# Variants of a minibinder against TP_0007

A lone aspartate stands among the aromatic, aliphatic and basic side chains of a helical patch on TP_0007, an uncharacterized protein from Treponema pallidum. This patch is the target of a 70-residue minibinder and a ranked series of its mutants. All structures and binding outcomes described here are computed, and none comes from an experiment.

Target sequence: MLALAEDSTIKAIVVSQAVPGVSKAFGIIKSKRPDVLLFAGEPLEPVEMLQESADIVVSQDYLFGGYAVPWVAERMGARTLVHVSFPRHMSYPGLRVRRTVMRAACTDLGLSFAHEEAPDPVDGVSDGELEDFFHKTIVKWIKKYGKETLFYCTNDAHNRPLISALLKYGGMLIGATIFDYADALGVHYAELEDVYKIREKVEKSLVASAQRGALD

Starting binder sequence: MVEVKTTIIGGDPLLIQAAEYIAKRKAERNTDDFTLPIEYDGKDYTLKREGNIIRLYDSDNNVLAVFEIV

Co-folded model of the target and the binder:
Amino acid sequence: MLALAEDSTIKAIVVSQAVPGVSKAFGIIKSKRPDVLLFAGEPLEPVEMLQESADIVVSQDYLFGGYAVPWVAERMGARTLVHVSFPRHMSYPGLRVRRTVMRAACTDLGLSFAHEEAPDPVDGVSDGELEDFFHKTIVKWIKKYGKETLFYCTNDAHNRPLISALLKYGGMLIGATIFDYADALGVHYAELEDVYKIREKVEKSLVASAQRGALD
Amino acid sequence: MVEVKTTIIGGDPLLIQAAEYIAKRKAERNTDDFTLPIEYDGKDYTLKREGNIIRLYDSDNNVLAVFEIV
């Protein structure tokens, strides 16, 4: 691998299976040759460690996640999957590939697929502005796509305000954690409470449709 | 998962990886021939199965990859 960086005609290095040690080698290559594009597939190291030096990291977890979400949506009775994201996330090639797989899986299953934008949480948008956006916008999205719509957010900061809106207007969400539901419902918890106590508080406050996908 | 022998002719490596994954997953479920559209980076592609051969085409009908079921 390091010998490839010595060749000035090399413009990209693609590792189809990123075994332990690839992140270190990519760090060395990037320091010597910042012009070489570094691609890592199927990481056997933490993805975060590879992302420090690789230009692109793609794992079967991203491909599986893109494929699996439409399958869960179809089993939940969804007719439409809405992918919610923003330009910064869609600038990441791995997330675009996941969306490509997700769209293809929807087509294969006979589900409609759409993409919608929400404000980027890092663009100085307050929590209150995100809340207002989703409460106003979810009404429009449910009117456009119907109540048999599953929403998938690429950023977990969108989950809480979206869950809050979905509890009022219906719809489905996947990928949210029990903590996202607790925050959206205003259920308070201490950092030392176990998951079952938090789940019990959340369940007292949920509508039935929200229980099927995220709490199992 | 179904295994394939992959021959790469051209195209974006990430597109080829996605198409290979989709081909394997769909072939795992069903032995029928199929035609499946794929959108990648604002461009349209076609994944087509004929028997044990699955081909990825660009919008000009050039073959970018061949996935042979083994």

The binder's first helix lays L14, Q17, Y21, I22 and R25 across largely hydrophobic target surface, while its K26 and R29 form salt bridges with that aspartate, target D108. The binder's second strand, including L36 to Y40, runs alongside target T100, R103 and T107. Every mutation is in the binder, and each mutant is made from and compared with the best design so far.

## Q to L at position 17, L to N at position 36, I to H at position 38

Per the model, these mutations probably lower affinity sharply. Beforehand, binder Q17 rests on target V58 and L63, L36 on target T107 and D108, and I38 grazes target T100 and A104. The mutant cannot be placed reliably. Making two hydrophobic strand residues polar may be costly, but no single mutation can be blamed.

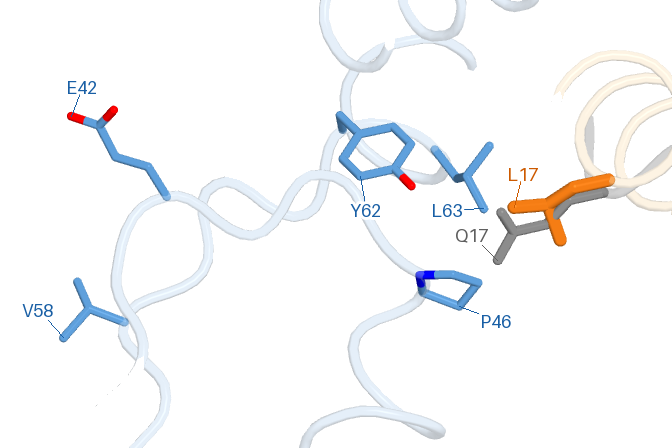
Q to L at position 17, with the old side chain gray, the new one orange, and target E42, P46, V58, Y62 and L63 blue. Each close-up shows one of several predicted models, with close polar atoms joined by dashes; the text counts only contacts that most of the models share.

## L to F at position 36

The phenylalanine mutant is predicted to bind less strongly. The ring keeps leucine's contacts with target T107 and D108 and adds A104, but binder K26 and P37 lose their packing on target D108 and T107, respectively. The extra bulk may hold these neighbours away.

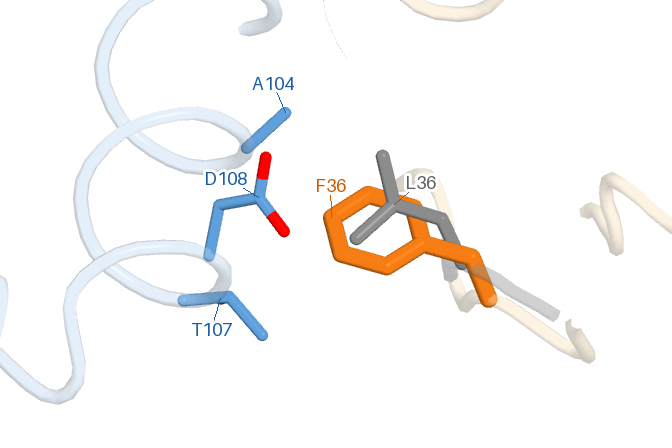
L to F at position 36, beside target A104, T107 and D108.

## L to I at position 36

With isoleucine here, modelled binding appears greatly diminished. It gives up target T107 and D108 and only brushes A104, while binder K26 and P37 again lose packing. Since the two side chains are isomers, shape probably matters more than hydrophobicity alone.

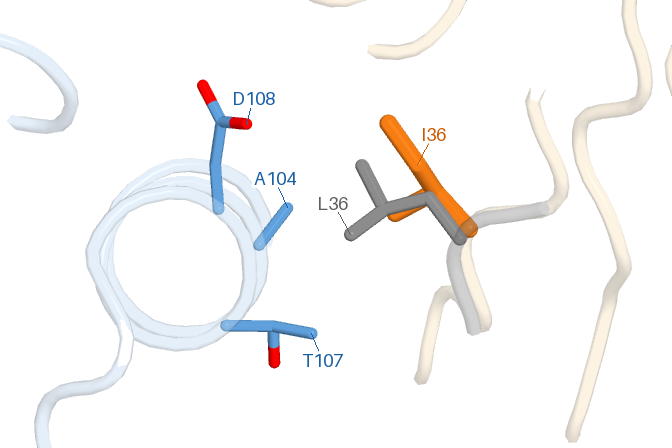
L to I at position 36, beside target A104, T107 and D108.

## I to V at position 22, K to R at position 24, R to V at position 25

This mutant shows slightly improved predicted binding and becomes the best design so far. Binder V22 retains target V101 and A104, V25 retains target Y67, and position 24 has no stable contact before or after. Compact valines may fit this hydrophobic surface economically, but the unchanged contacts do not explain the gain.

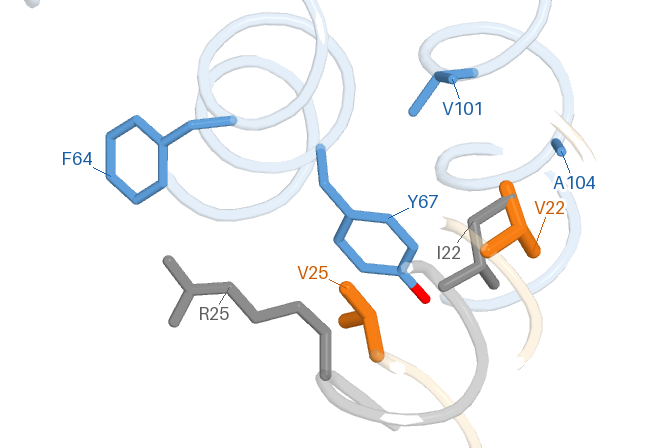
I to V at position 22 and R to V at position 25, with target F64, Y67, V101 and A104.

## V to F at position 25, L to Y at position 36, Y to T at position 40

Together, these mutations push predicted binding steeply downward. The original residues touch target Y67, T107 and D108, and T100, respectively, and the mutant yields no dependable complex. Tyrosine may crowd position 36, as phenylalanine seems to, although its effect is not isolated.

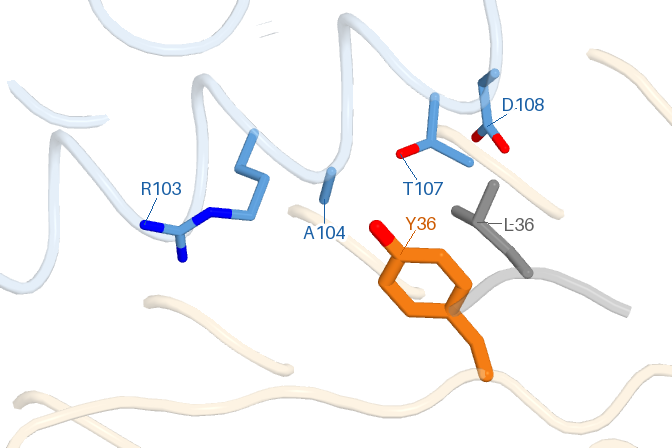
L to Y at position 36, near target R103, A104, T107 and D108.

## V to Y at position 25

Per the model, tyrosine here probably leaves affinity about the same, so valine stays. Both lie against target Y67. Binder Y21 gains hydrogen bonds to target D61 and the F64 backbone, while binder V22 loses target A104. Position 25 seems tolerant of size.

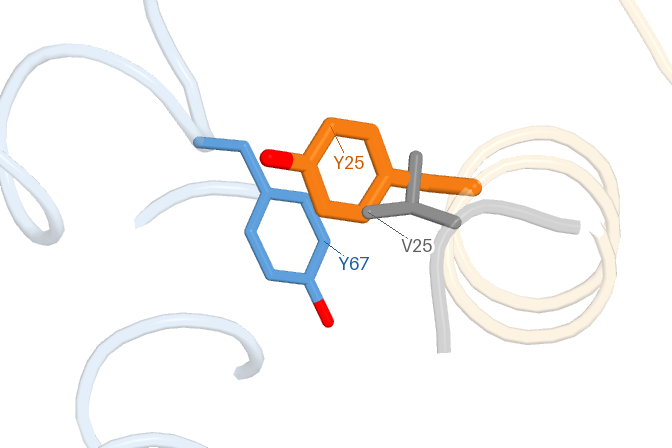
V to Y at position 25, beside target Y67.

## Q to L at position 17, V to L at position 25

The double leucine mutant is expected to bind less strongly. Both positions keep their partners, with L17 adding target V97 and L25 adding target F64. However, binder Y21 loses target F64, and binder R29 loses its salt bridge to target D108. The new hydrophobic contacts may come at the expense of more useful ones.

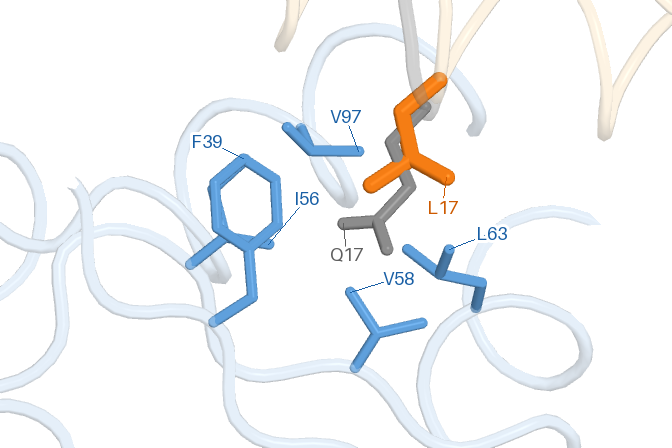
Q to L at position 17, among target F39, I56, V58, L63 and V97.

## L to R at position 14, K to H at position 26, R to E at position 29

With these mutations, computed binding appears greatly diminished, and the binder's placement is uncertain. Previously, L14 covers target P93 and V97, while K26 and R29 pair with target D108. Losing both positive charges and bringing an acid near the aspartate is plausibly unfavorable, as is charging a hydrophobic contact.

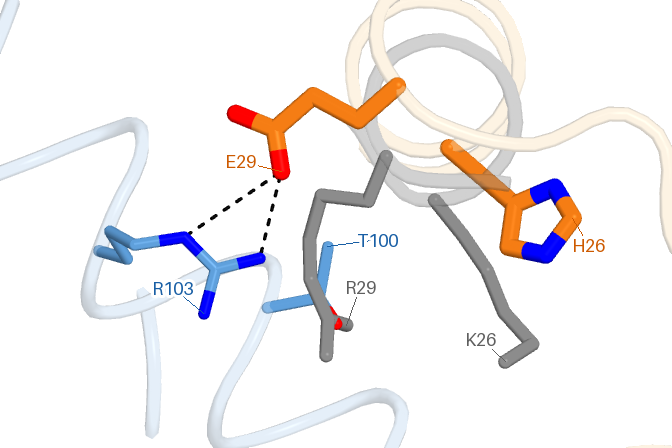
R to E at position 29 and K to H at position 26, with the old binder overlaid on the new pose and target T100 and R103 drawn.

## D to E at position 41

The glutamate mutant shows essentially unchanged predicted binding and is not kept. Binder D41 has no stable contact in the best design so far, whereas the longer E41 forms a salt bridge with target R96. Such a pairing on a loop may barely repay its cost in desolvation and flexibility.

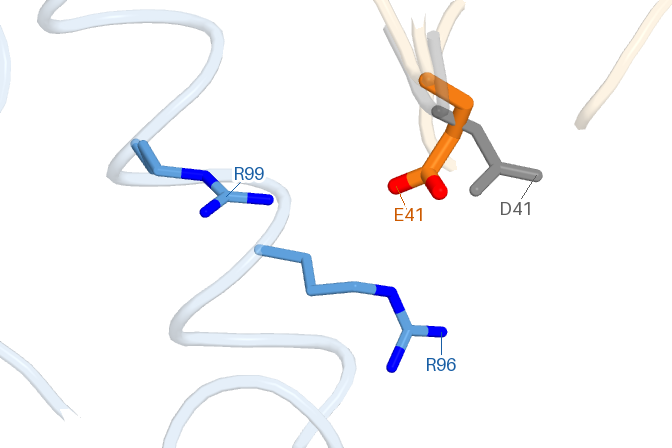
D to E at position 41, near target R96 and R99.

## L to N at position 14, I to V at position 38

This pair moves predicted binding neither up nor down and is set aside. Binder N14 keeps target V97 but loses P93, and V38, like isoleucine, only skims target T100 and A104. New contacts, including binder Q17 on target V97, may compensate.

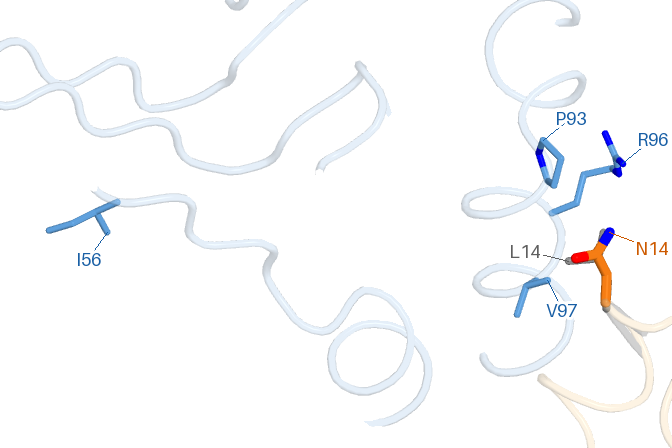
L to N at position 14, with target I56, P93, R96 and V97.

## Q to W at position 17

Per the model, tryptophan here probably does not alter affinity, so glutamine stays. The indole keeps target L63 and adds V15, V19, G41, E42 and V97, while binder L14 gains a backbone hydrogen bond with target A18. The contacts do not explain why this broader footprint brings no benefit.

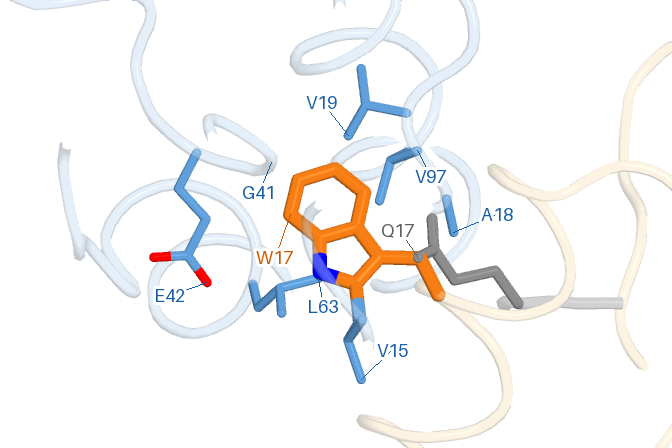
Q to W at position 17, among target V15, A18, V19, G41, E42, L63 and V97.

## Q to I at position 17, V to A at position 22, Y to H at position 40

This mutant is predicted to bind less strongly. Position 17 trades target L63 for F39, and A22 merely grazes target Y67 and A104, where valine sits firmly on V101 and A104. Binder H40 keeps target T100 and adds a hydrogen bond to it. Poorer packing along the helix is a plausible cause.

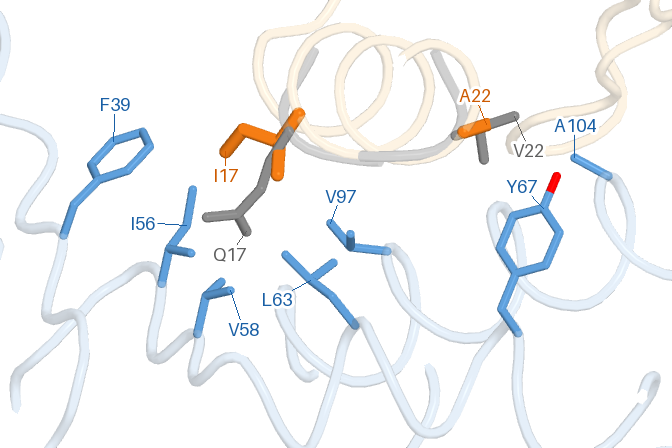
Q to I at position 17 and V to A at position 22, with target residues including F39, L63, Y67 and A104.

## K to Y at position 26

In the presence of this tyrosine, modelled binding appears severely diminished, and no reliable pose emerges. Binder K26 both lies against target D108 and pairs with its charge. A bulky, neutral ring cannot replace that salt bridge, which suggests that the pairing anchors the interface.

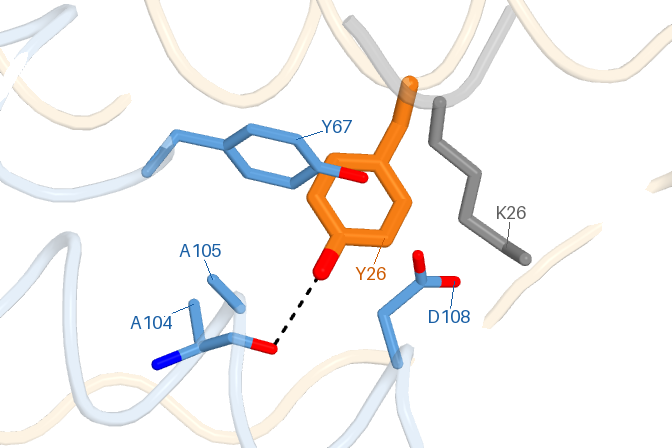
K to Y at position 26, near target Y67, A104, A105 and D108.

## F to W at position 34

The tryptophan mutant shows improved predicted binding and becomes the best design so far. Neither ring makes lasting contact with the target, so the effect is presumably indirect, perhaps through steadying the strand that carries binder L36.

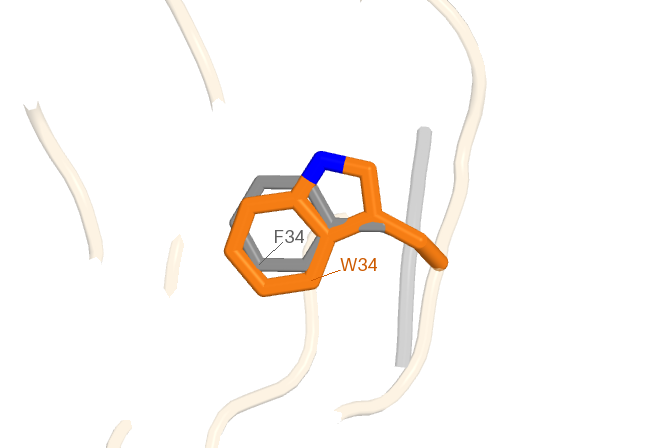
F to W at position 34, with no target residue close enough to draw.

## V to I at position 22, L to W at position 36, E to D at position 39

These mutations push predicted binding far downward, leaving no trustworthy pose. Beforehand, V22 touches target Y67, V101 and A104, and L36 touches target T107 and D108. Binder E39 pairs with target R103 and makes a backbone hydrogen bond to target T100. Since the starting design accommodates I22, the bulky tryptophan and shortened acid are the likelier causes.

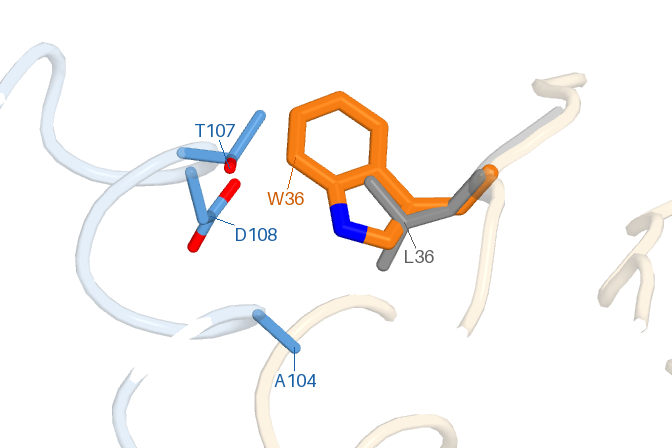
L to W at position 36, with the old binder overlaid on the new pose beside target A104, T107 and D108.

## Y to A at position 21, N to D at position 30, L to V at position 36

Per the model, this combination probably lowers affinity greatly. Binder A21 keeps target L63 and F64 but loses Y67 and V101, V36 only brushes target A104 and D108, and position 30 remains without a stable partner. The binder shifts, moving its E39 backbone hydrogen bond from target T100 to R103. Shrinking two packing residues may leave both helix and strand undersupported.

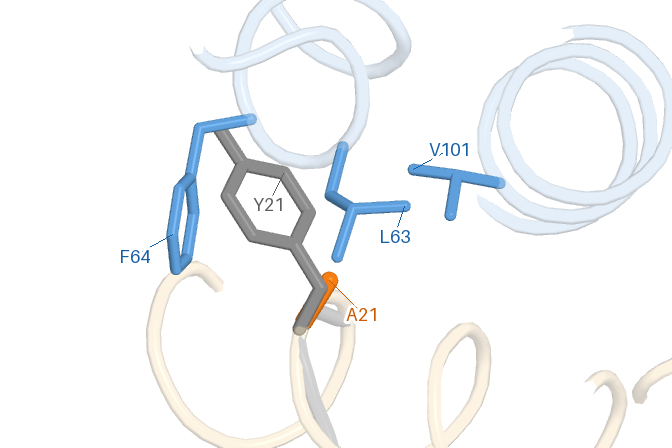
Y to A at position 21, with the old binder overlaid on the new pose beside target L63, F64 and V101.

## A to M at position 18

The methionine mutant is expected to bind far less strongly and has no well-defined placement. Binder A18 lightly touches target L63, V97, T100 and V101. These faint contacts probably mark a tight space with no room for a long side chain.

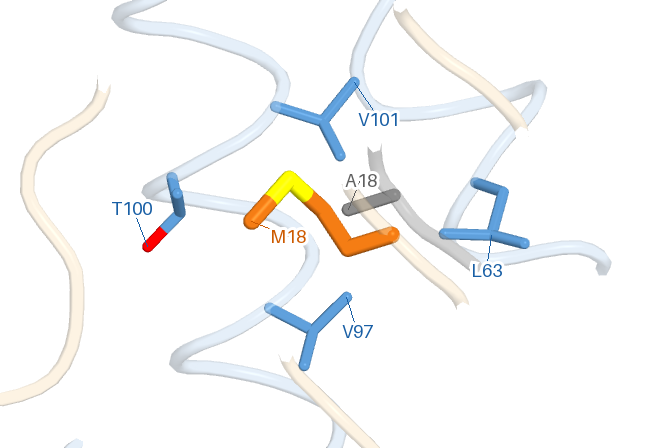
A to M at position 18, among target L63, V97, T100 and V101.

## Y to H at position 40

With histidine alone, computed binding appears unaffected, and tyrosine stays. Binder H40 adds a hydrogen bond to its packing on target T100. The pose shifts, however: binder E39 loses its backbone bond to target T100, and binder Y21 loses target Y67. Gains and losses may cancel.

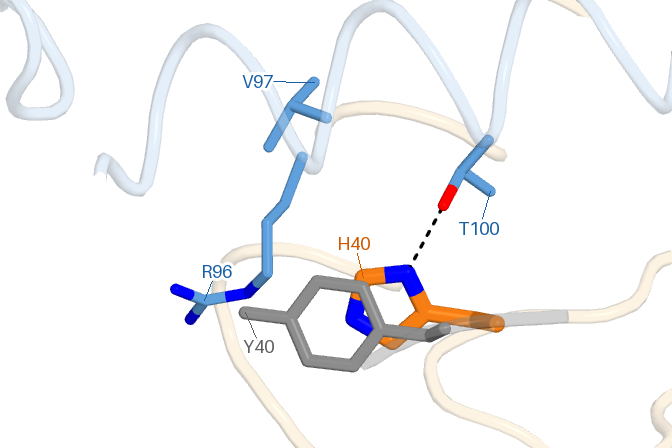
Y to H at position 40, near target R96, V97 and T100.

## I to Y at position 9, N to V at position 30

This mutant shows slightly improved predicted binding and is carried forward. Both positions lie in loops, with no persistent target contact before or after, so the interface offers no explanation and neither mutation can be credited alone.

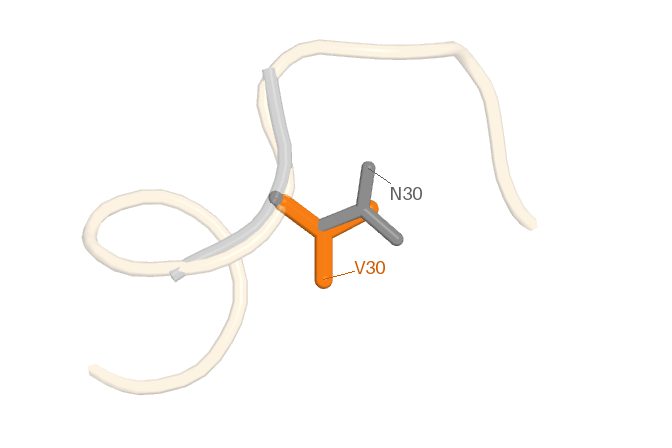
N to V at position 30, with no target residue close enough to draw.

## The resulting design and what the target favors

The best design overall carries I to Y at position 9, I to V at position 22, K to R at position 24, R to V at position 25, N to V at position 30 and F to W at position 34. It ranks far above the start in predicted binding, and its interface is modelled with confidence.

Final binder sequence: MVEVKTTIYGGDPLLIQAAEYVARVKAERVTDDWTLPIEYDGKDYTLKREGNIIRLYDSDNNVLAVFEIV

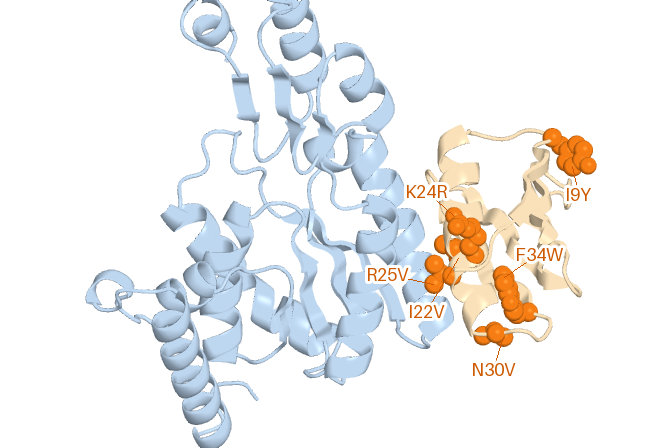
The final complex, with the target pale blue, the binder pale orange and side chains that differ from the start as orange spheres.

On the binder's helix, the predictions favor positive charges facing target D108, most clearly K26 and probably R29. They also favor a small residue at position 18 and, on evidence from combined mutations, an aromatic Y21 against target L63, F64 and Y67, with valine or isoleucine at position 22 against target V101 and A104. On the strand, they favor leucine specifically at position 36, against target T107 and D108, and retain E39 opposite target R103.

Binder positions 14, 17, 25, 38, 40 and 41 tolerate some substitutions, though extra contacts there bring no clear predicted gain, whereas tryptophan at position 34 helps from outside the interface. The predictions argue against bulk at position 18, aromatic or beta-branched residues at position 36, and loss of the positive charge beside the target's aspartate.